Designing a minibinder for a Bacteroidota transposase

The target is the transposase IS204/IS1001/IS1096/IS1165 DDE domain-containing protein from Bacteroidota.

Target sequence: MDNNNTSTQTIANLYGLDGKKLQRQYRDYLSEFKDWEYLEQSTKWLVYPQNIGKRLSIDEIALSQGELYTVVTNKKAKGRAGSIVAIISGTKSEEVIKYLKKIPEGKRRLVEEITLVMAGGMKLIAKKSFPRAVQVIDRFHVQQLASDTVQDIRVKYRWQALELENEAIKTAKNNNYQYLAEVFSNGDTRKQLLARSRYLLFKSPDKWTSSQKERAGILFKQYPMIKDQS

Starting binder sequence: SLEEVEEVIDSAKLRFVAFMLELAHSGGSTEEMKEFYEERKKMMRKAEKTFLKKNPDNEDEIREMFRRLFDFLDEEYYFFVDERED

The predicted pose of the binder on its target:
Amino acid sequence: MDNNNTSTQTIANLYGLDGKKLQRQYRDYLSEFKDWEYLEQSTKWLVYPQNIGKRLSIDEIALSQGELYTVVTNKKAKGRAGSIVAIISGTKSEEVIKYLKKIPEGKRRLVEEITLVMAGGMKLIAKKSFPRAVQVIDRFHVQQLASDTVQDIRVKYRWQALELENEAIKTAKNNNYQYLAEVFSNGDTRKQLLARSRYLLFKSPDKWTSSQKERAGILFKQYPMIKDQS
Amino acid sequence: SLEEVEEVIDSAKLRFVAFMLELAHSGGSTEEMKEFYEERKKMMRKAEKTFLKKNPDNEDEIREMFRRLFDFLDEEYYFFVDERED
């Protein structure tokens, strides 16, 4: 057992997780890595039919490099294992519906309520995938999508910083000296500053922690365009 | 092939987000998130070495693809940890 010489029960005890669930997730990842044919079927979607329940939520999340995912969660499982029903790469209604329909129709018909964070295309996804569910709109929990100009600018600057770092590393290597990254007063490198600022840019400044206020100050000084669009 | 590398990377991204979301919703601690994050990075370092051996003509591209993956894992990890500390 090269991937887990530690007892699965010991790991579960340390982290308070279901030992069988933890072991399955860890083994599934390793088995999938060693079995290339299986990987093709799971590169764009994961579905956990066993986690379906009467009350679901559909949300769209924007990841650090601009990727969009559709996430379906079981609302009853908050604070308990088994909350994720599906994660799907992308947000196109027809693709999302296709992957959600991998859940057997009998299970999909058990869903009585779906909370939608966004109103648009999620209504179609919910209607086609969960035909008996009552749709509820959560107008107080709106997550900005790929149209968020501030986050688009942050992501663009992050890619530029990564490219410049790569050039600097190559230059140092070619000239036989060690690349040393610039570090700001809070301990961030430039790429870390841009990565770690994602969350604070979704919040109003009066809700920032002291650490987030300090990071925002550095961020806005370094990237005035981000401040102008925030 | 580079296609196989891309498929492994896409699957790693999807599965990482799935695990982090599950831990966040189930009440998992930031220490549990850190352990999964570190273990996934170790697994992907091994995958990179394997792909470099199988594809010697594509070394620069494979190294860049995995560098982007590691930056993705780092940013998503800190996003989930920062959310929990608030």
């Amino acid at each position: 057992m090269d991937n887990n010489n530690t007892s699965t029960q010991t790991i579960a005890n340390l982290y308070g997780l279901d030992g069988k669930k933890l072991q399955r997730q860890y083994r599934d990842y390793l088995s999938e890595f060693k079995d290339w044919e299986y990987l093709e079927q799971s590169t764009k979607w994961l579905v956990y039919p066993q986690n379906i329940g009467k009350r679901l939520s559909i949300d769209e999340i924007a990841l650090s490099q601009g990727e969009l995912y559709t996430v379906v969660t079981n609302k009853k499982a908050k604070g308990r294992a088994g909350s994720i029903v599906a994660i799907i790469s992308g947000t196109k209604s027809e693709e999302v519906i296709k992957y959600l329909k991998k859940i057997p129709e009998g299970k999909r018909r058990l869903v009585e309520e779906i909370t939608l964070v966004m109103a648009g295309g999620m209504k179609l996804i919910a209607k086609k995938s969960f035909p008996r569910a009552v749709q509820v709109i959560d107008r107080f929990h709106v997550q900005q999508l790929a149209s968020d100009t501030v986050q688009d600018i942050r992501v663009k600057y992050r890619w530029q910083a990564l490219e410049l770092e790569n050039e600097a590393i190559k230059t140092a290597k070619n000239n036989n000296y060690q690349y040393l990254a610039e570090v700001f007063s809070n301990g961030d490198t430039r790429k870390q500053l841009l990565a770690r600022s994602r969350y604070l840019l979704f919040k109003s400044p009066d809700k920032w922690t002291s650490s987030q206020k300090e990071r925002a100050g550095i961020l806005f000084k370094q990237y005035p365009m981000i401040k102008d669009q925030s | 092939s580079l296609e196989e590398v891309e498929e492994v990377i896409d699957s790693a991204k999807l599965r990482f987000v799935a695990f982090m979301l599950e831990l966040a919703h189930s009440g998992g601690s930031t220490e549990e998130m850190k352990e999964f994050y570190e273990e996934r990075k170790k697994m992907m370092r091994k995958a990179e070495k394997t792909f470099l051996k199988k594809n010697p003509d594509n070394e620069d591209e494979i190294r860049e693809m995995f560098r982007r993956l590691f930056d993705f894992l780092d940013e998503e990890y800190y996003f989930f940890v920062d959310e929990r500390e608030d």

All structures and outcomes below are computed predictions, untested by experiment.

1. Q: The starting binder is our first reference. Its Val17, in helix 1, rests against target Leu63, while its Glu32, in helix 2, makes no lasting contact. What's the verdict on Val17Asn/Glu32Pro?

A: Very unfavourable, with much weaker predicted binding and no reliable placement on the target. Asparagine may suit the hydrophobic contact poorly, or proline may disturb helix 2. The reference stays.

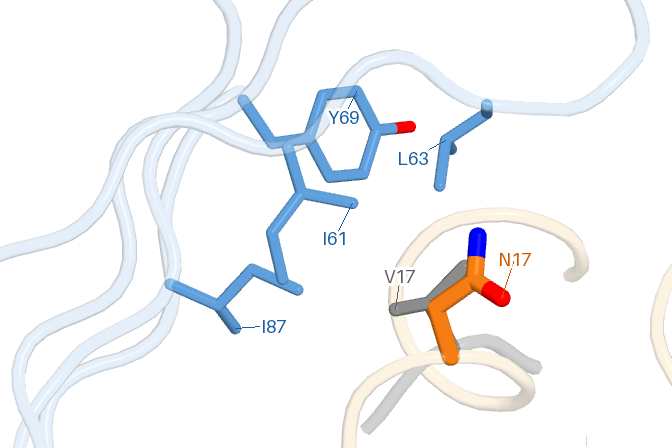
Val17Asn, with the old side chain in gray, the new in orange, and target Ile61, Leu63, Tyr69 and Ile87 in blue. Only one of the repeated predictions is pictured each time, with dashes for its possible hydrogen bonds; the text counts only contacts that most of the models share.

2. Q: In binder helix 1, Arg15 touches target Leu46, and Leu21 meets target Val71 and Ile84. In helix 3, Arg67 hydrogen-bonds to target Asn166. Is Arg15Lys/Leu21Asn/Arg67Ile an upgrade or a downgrade?

A: A large predicted downgrade, so it is dropped. The binding geometry becomes uncertain. Making position 21 polar beside hydrophobic partners is a plausible cause, though no mutation is tested alone.

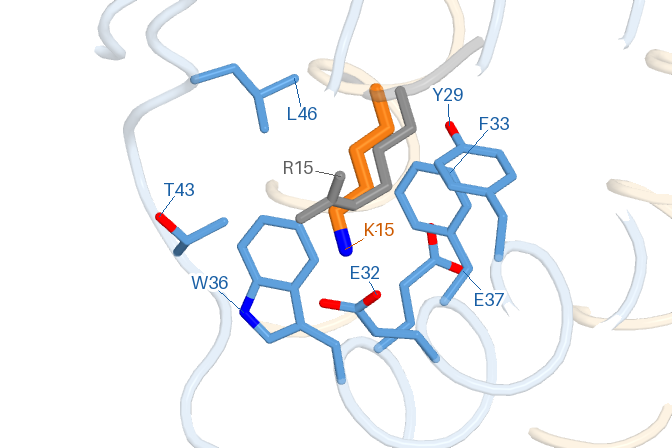
Arg15Lys, shown with target Phe33, Trp36, Thr43 and Leu46.

3. Q: Binder Leu14, in helix 1, nestles among target Lys44, Trp45, Leu46, Tyr69 and Ile87. Binder Glu32 has no regular partner, and the terminal Asp86 touches target Tyr199 and pairs with Lys203. Would Leu14Ala/Glu32Ile/Asp86Leu help or hurt?

A: Hurt badly, the prediction says, and the reference stands. No dependable complex emerges. Alanine probably underfills the space around position 14, and leucine at 86 cannot keep the salt bridge.

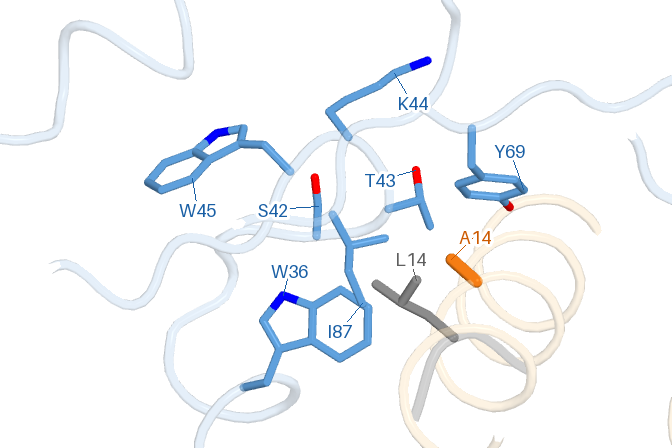
Leu14Ala, shown with target Lys44, Trp45, Tyr69 and Ile87.

4. Q: Binder Leu23, in helix 1, has no consistent target contact, while Asp82, in helix 3, lies against target Tyr199. What does Leu23Asp/Asp82Phe do to target engagement?

A: Much weaker engagement is expected, and neither mutation is kept. With the placement unresolved, contacts cannot explain why. A charge at 23 might upset the binder's own fold.

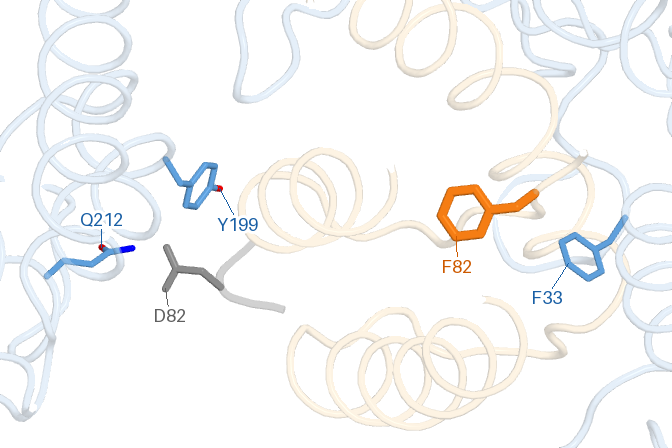
Asp82Phe overlaid on the reference pose, with target Tyr199 and Gln212.

5. Q: Binder Lys13 pairs with target Glu67. Binder Glu22, also in helix 1, pairs with target Lys21 and hydrogen-bonds to the loop backbone of target Gly82, Ser83 and Ile84. Binder Arg40, in helix 2, touches target Tyr29. Any binding benefit from Lys13Ile/Glu22His/Arg40Ala?

A: None. It is a severe predicted liability and is discarded. No convincing pose remains, perhaps because histidine cannot reproduce a carboxylate's hold on backbone amides, though the other mutations may contribute.

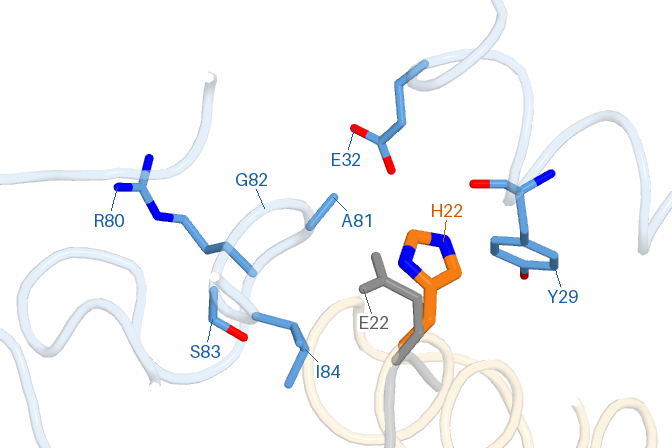
Glu22His, shown with target residues Arg80 through Ile84.

6. Q: Binder Leu14 sits against target Trp45, Tyr69 and their neighbours, and binder Glu39, in helix 2, touches target Tyr26. Does Leu14Arg/Glu39Gln improve binding, or is it a liability?

A: It is a major modelled liability, so the reference holds. The binder finds no clear position. Forcing a charge into a largely hydrophobic site seems a likelier cause than the mild change at 39.

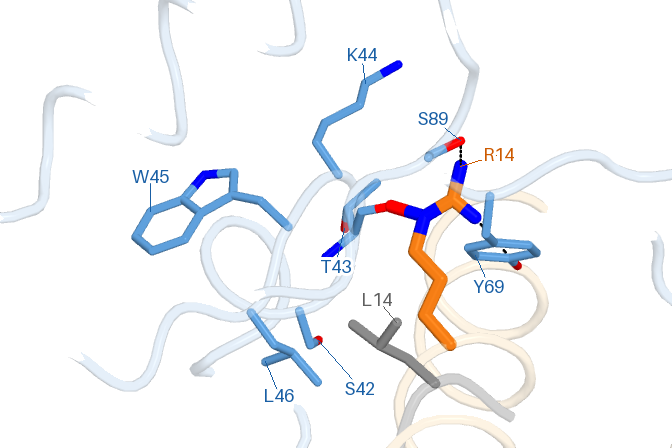
Leu14Arg, shown with target Lys44, Trp45, Leu46 and Tyr69.

7. Q: Binder Val17 contacts target Leu63, and binder Asp82 contacts target Tyr199. What's the verdict on Val17Ser/Asp82His?

A: Strongly unfavourable for predicted binding, and not carried forward. The pose is again uncertain. Together with step 1, this suggests that position 17 needs a nonpolar side chain, although both steps include another mutation.

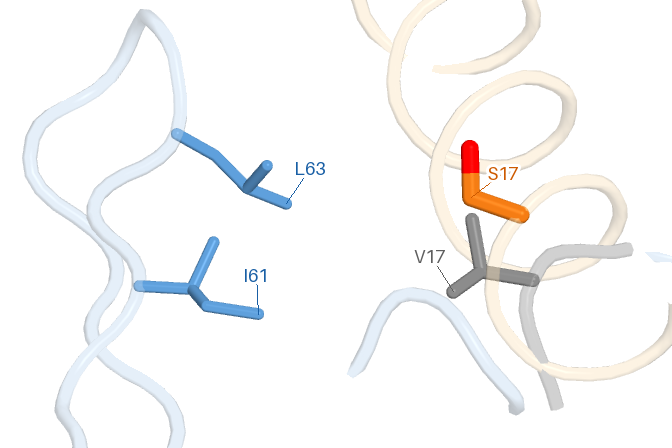
Val17Ser, shown with target Ile61 and Leu63.

8. Q: Binder Glu32 lacks a stable target partner, while Glu83, late in helix 3, leans on target Tyr199. Is Glu32Gln/Glu83Ile an upgrade or a downgrade?

A: Neither; it is roughly a sideways move in prediction, and the reference is unchanged. The binder shifts, but Gln32 stays unengaged and Ile83 still meets target Tyr199. Neither negative charge appears essential.

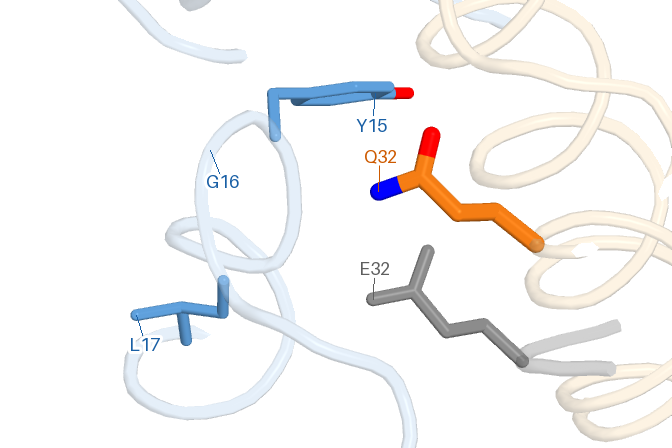
Glu32Gln, shown with target Tyr15, Gly16 and Leu17.

9. Q: In binder helix 3, Arg68 lies against target Trp159 and makes a backbone hydrogen bond to target Gln65. Binder Glu75 forms salt bridges with target Arg154 and Arg158. Would Arg68Tyr/Glu75Asp help or hurt?

A: It is predicted to hurt, and is set aside. The new contacts cannot be read reliably. Aspartate keeps the charge but may be too short to reach the arginines, and tyrosine may fit poorly at 68.

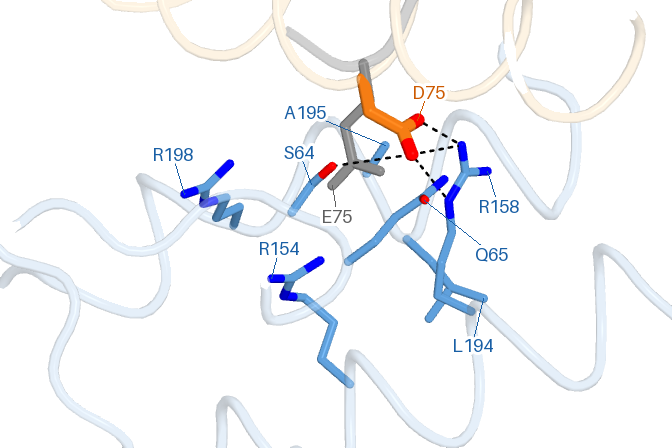
Glu75Asp, shown with target Ser64, Arg154, Arg158 and Arg198.

10. Q: Binder Arg15 touches target Leu46, and binder Phe51, in helix 2, has no persistent target contact. What follows for engagement from Arg15Trp/Phe51Tyr?

A: Weaker engagement is predicted, so the reference remains. Trp15 keeps target Leu46 and adds Tyr26 and Leu30, while binder Tyr51 stays unengaged. However, the binder moves, and its Leu21 loses target Ile84. Added bulk may gain local contacts at the expense of overall fit.

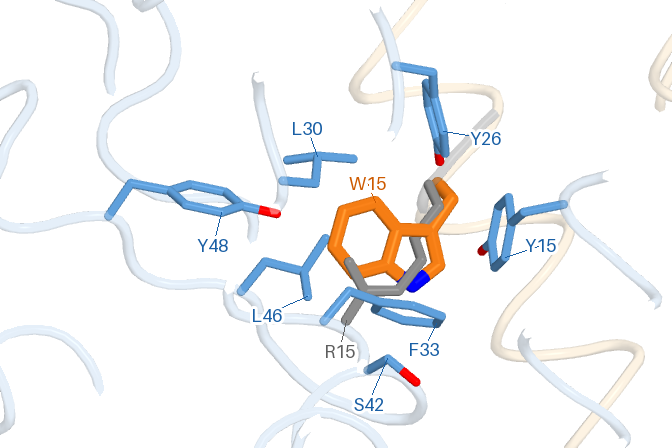
Arg15Trp, shown with target Tyr26, Leu30 and Leu46.

11. Q: Binder Glu22 grips the target's Gly82 to Ile84 loop, and binder Glu75 pairs with target Arg154 and Arg158. Any binding benefit from Glu22Leu/Glu75Lys?

A: None. Predicted binding falls sharply, and both mutations are dropped. No trustworthy pose is found. Leucine's side chain cannot hydrogen-bond, and lysine probably repels the arginines; either could be responsible.

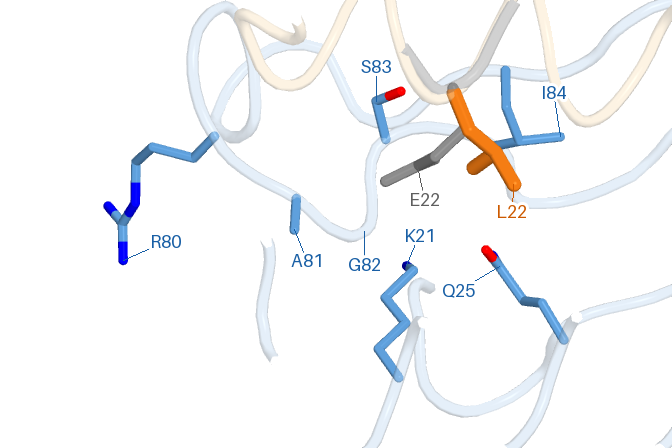
Glu22Leu overlaid on the reference pose, with target Lys21, Gly82, Ser83 and Ile84.

12. Q: Binder Phe72, in helix 3, rests on target Leu63, Gln65 and Glu67, and binder Glu83 touches target Tyr199. Does Phe72Trp/Glu83Lys improve binding, or is it a liability?

A: It improves predicted binding and becomes the reference. Trp72 keeps those partners and adds a hydrogen bond to target Glu67, while binder Lys83 retains target Tyr199. The pose adjusts, costing binder Arg68 its bond to target Gln65. Tryptophan's ring NH, which phenylalanine lacks, may explain the gain, but Lys83 could share the credit.

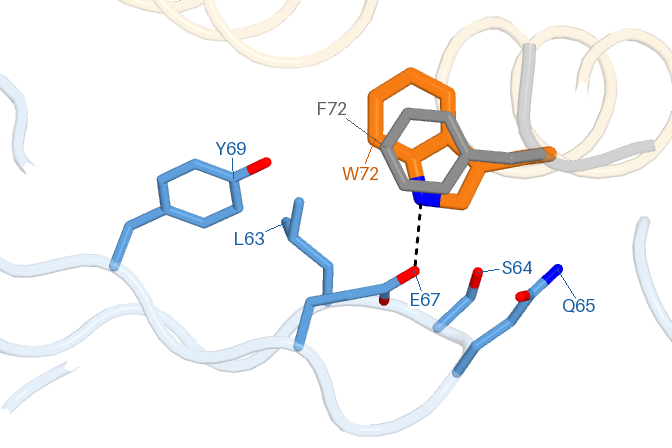
Phe72Trp, shown with target Leu63, Gln65 and Glu67.

13. Q: In this reference, binder Val8, in helix 1, touches target Leu39, and binder Asp74, in helix 3, pairs with target Arg196. What's the verdict on Val8Phe/Asp74Glu?

A: Favourable: computed binding improves, and both mutations join the reference. Phe8 has no lasting contact, while Glu74 pairs with target Arg158. As the binder resettles, its Arg67 trades a hydrogen bond to target Asn166 for a salt bridge with target Glu163, and its Asp60 loses target Lys173. The rearranged charge pairs may help, but either mutation could drive the shift.

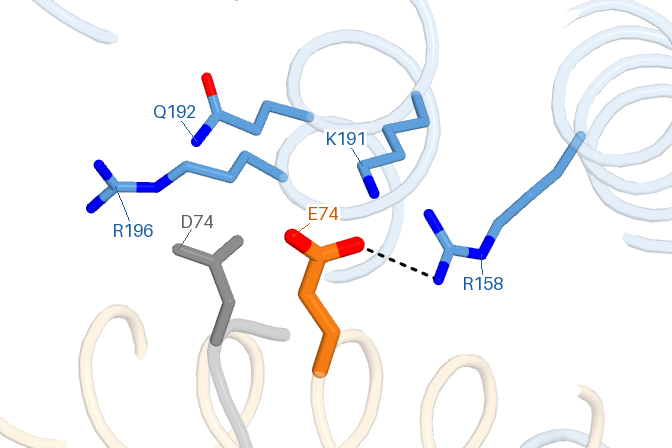
Asp74Glu, shown with target Arg158, Lys191, Gln192 and Arg196.

14. Q: Binder Val17 now touches target Leu63, Tyr69 and Ile87. Binder Glu35 and Met43, in helix 2, have no regular target partners. Is Val17Ile/Glu35Lys/Met43His an upgrade or a downgrade?

A: A predicted upgrade, and the new reference. Ile17 keeps the same neighbours, while Lys35 and His43 remain unengaged. Binder Glu22 and His25 gain hydrogen bonds to target Tyr29 and Ser83, respectively, although binder Leu14 loses target Leu46 and binder Glu75 loses a salt bridge to target Arg198. Isoleucine may fill the hydrophobic patch better, consistent with steps 1 and 7, but its effect is not isolated.

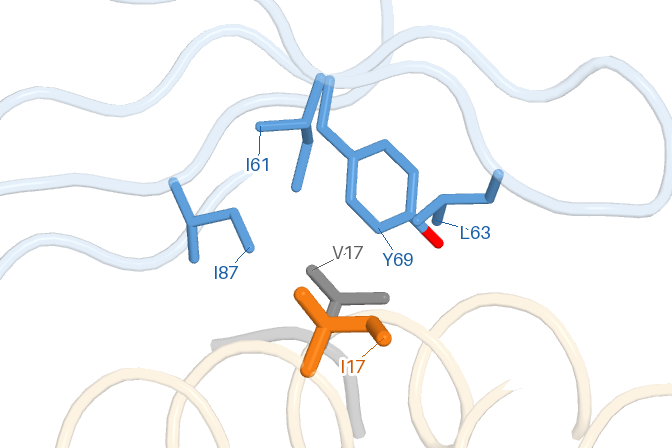
Val17Ile, shown with target Ile61, Leu63, Tyr69 and Ile87.

15. Q: Binder Arg40 now lacks a consistent contact, and binder Glu64, in helix 3, sits near the like-charged target Glu163. Binder Asp86 engages target Tyr199 and Lys203. Would Arg40Tyr/Glu64Asp/Asp86Glu help or hurt?

A: Hurt, according to the prediction, so the reference is kept. Tyr40 reaches target Leu30, binder Asp64 avoids the like charge, and binder Glu86 preserves the terminal contacts. Yet binder Arg68 loses its bond to target Gln65, which had returned, and binder Tyr78 loses one to target Gln192. These lost hydrogen bonds may outweigh the added packing.

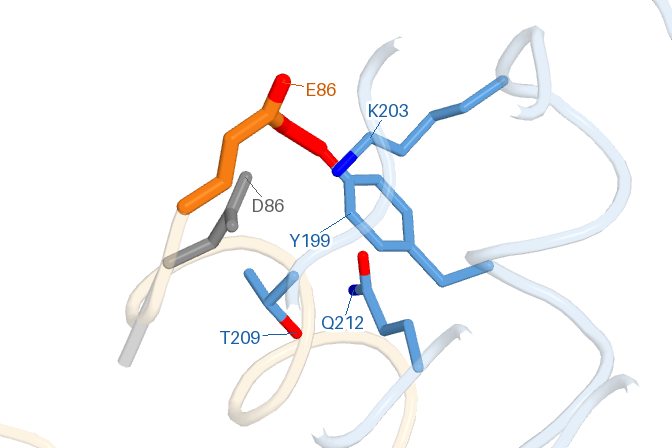
Asp86Glu, shown with target Tyr199, Lys203, Thr209 and Gln212.

The best design comes from step 14. It carries Val8Phe/Val17Ile/Glu35Lys/Met43His/Phe72Trp/Asp74Glu/Glu83Lys and is predicted to bind far better than the start.

Final sequence: SLEEVEEFIDSAKLRFIAFMLELAHSGGSTEEMKKFYEERKKHMRKAEKTFLKKNPDNEDEIREMFRRLFDWLEEEYYFFVDKRED

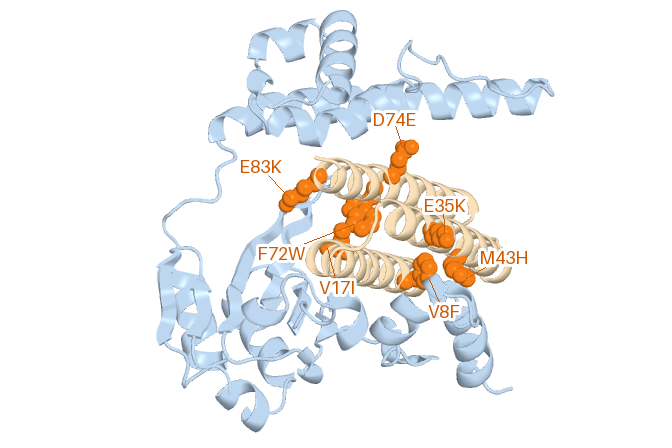
The final complex, with the target pale blue, the binder pale orange, and side chains that differ from the start as orange spheres.

For this target, the predictions favour an interface carried by binder helices 1 and 3. Because mutations come in groups, individual preferences are inferred. Helix 1 does best with hydrophobic Leu14, Ile17 and Leu21 against the target's strands, and Glu22 accepting hydrogen bonds from the neighbouring target loop. Helix 3 does best with an aromatic hydrogen-bond donor at 72, facing target Glu67, and glutamates at 74, 75 and 76, facing target Arg154, Arg158 and Arg198. Binder position 83 tolerates varied side chains. The predictions argue against small or polar replacements at 14, 17 and 21, removing the carboxylate at 22, shortening or reversing the charged side chain at 75, and adding bulk at 15 or 40 at the cost of contacts elsewhere.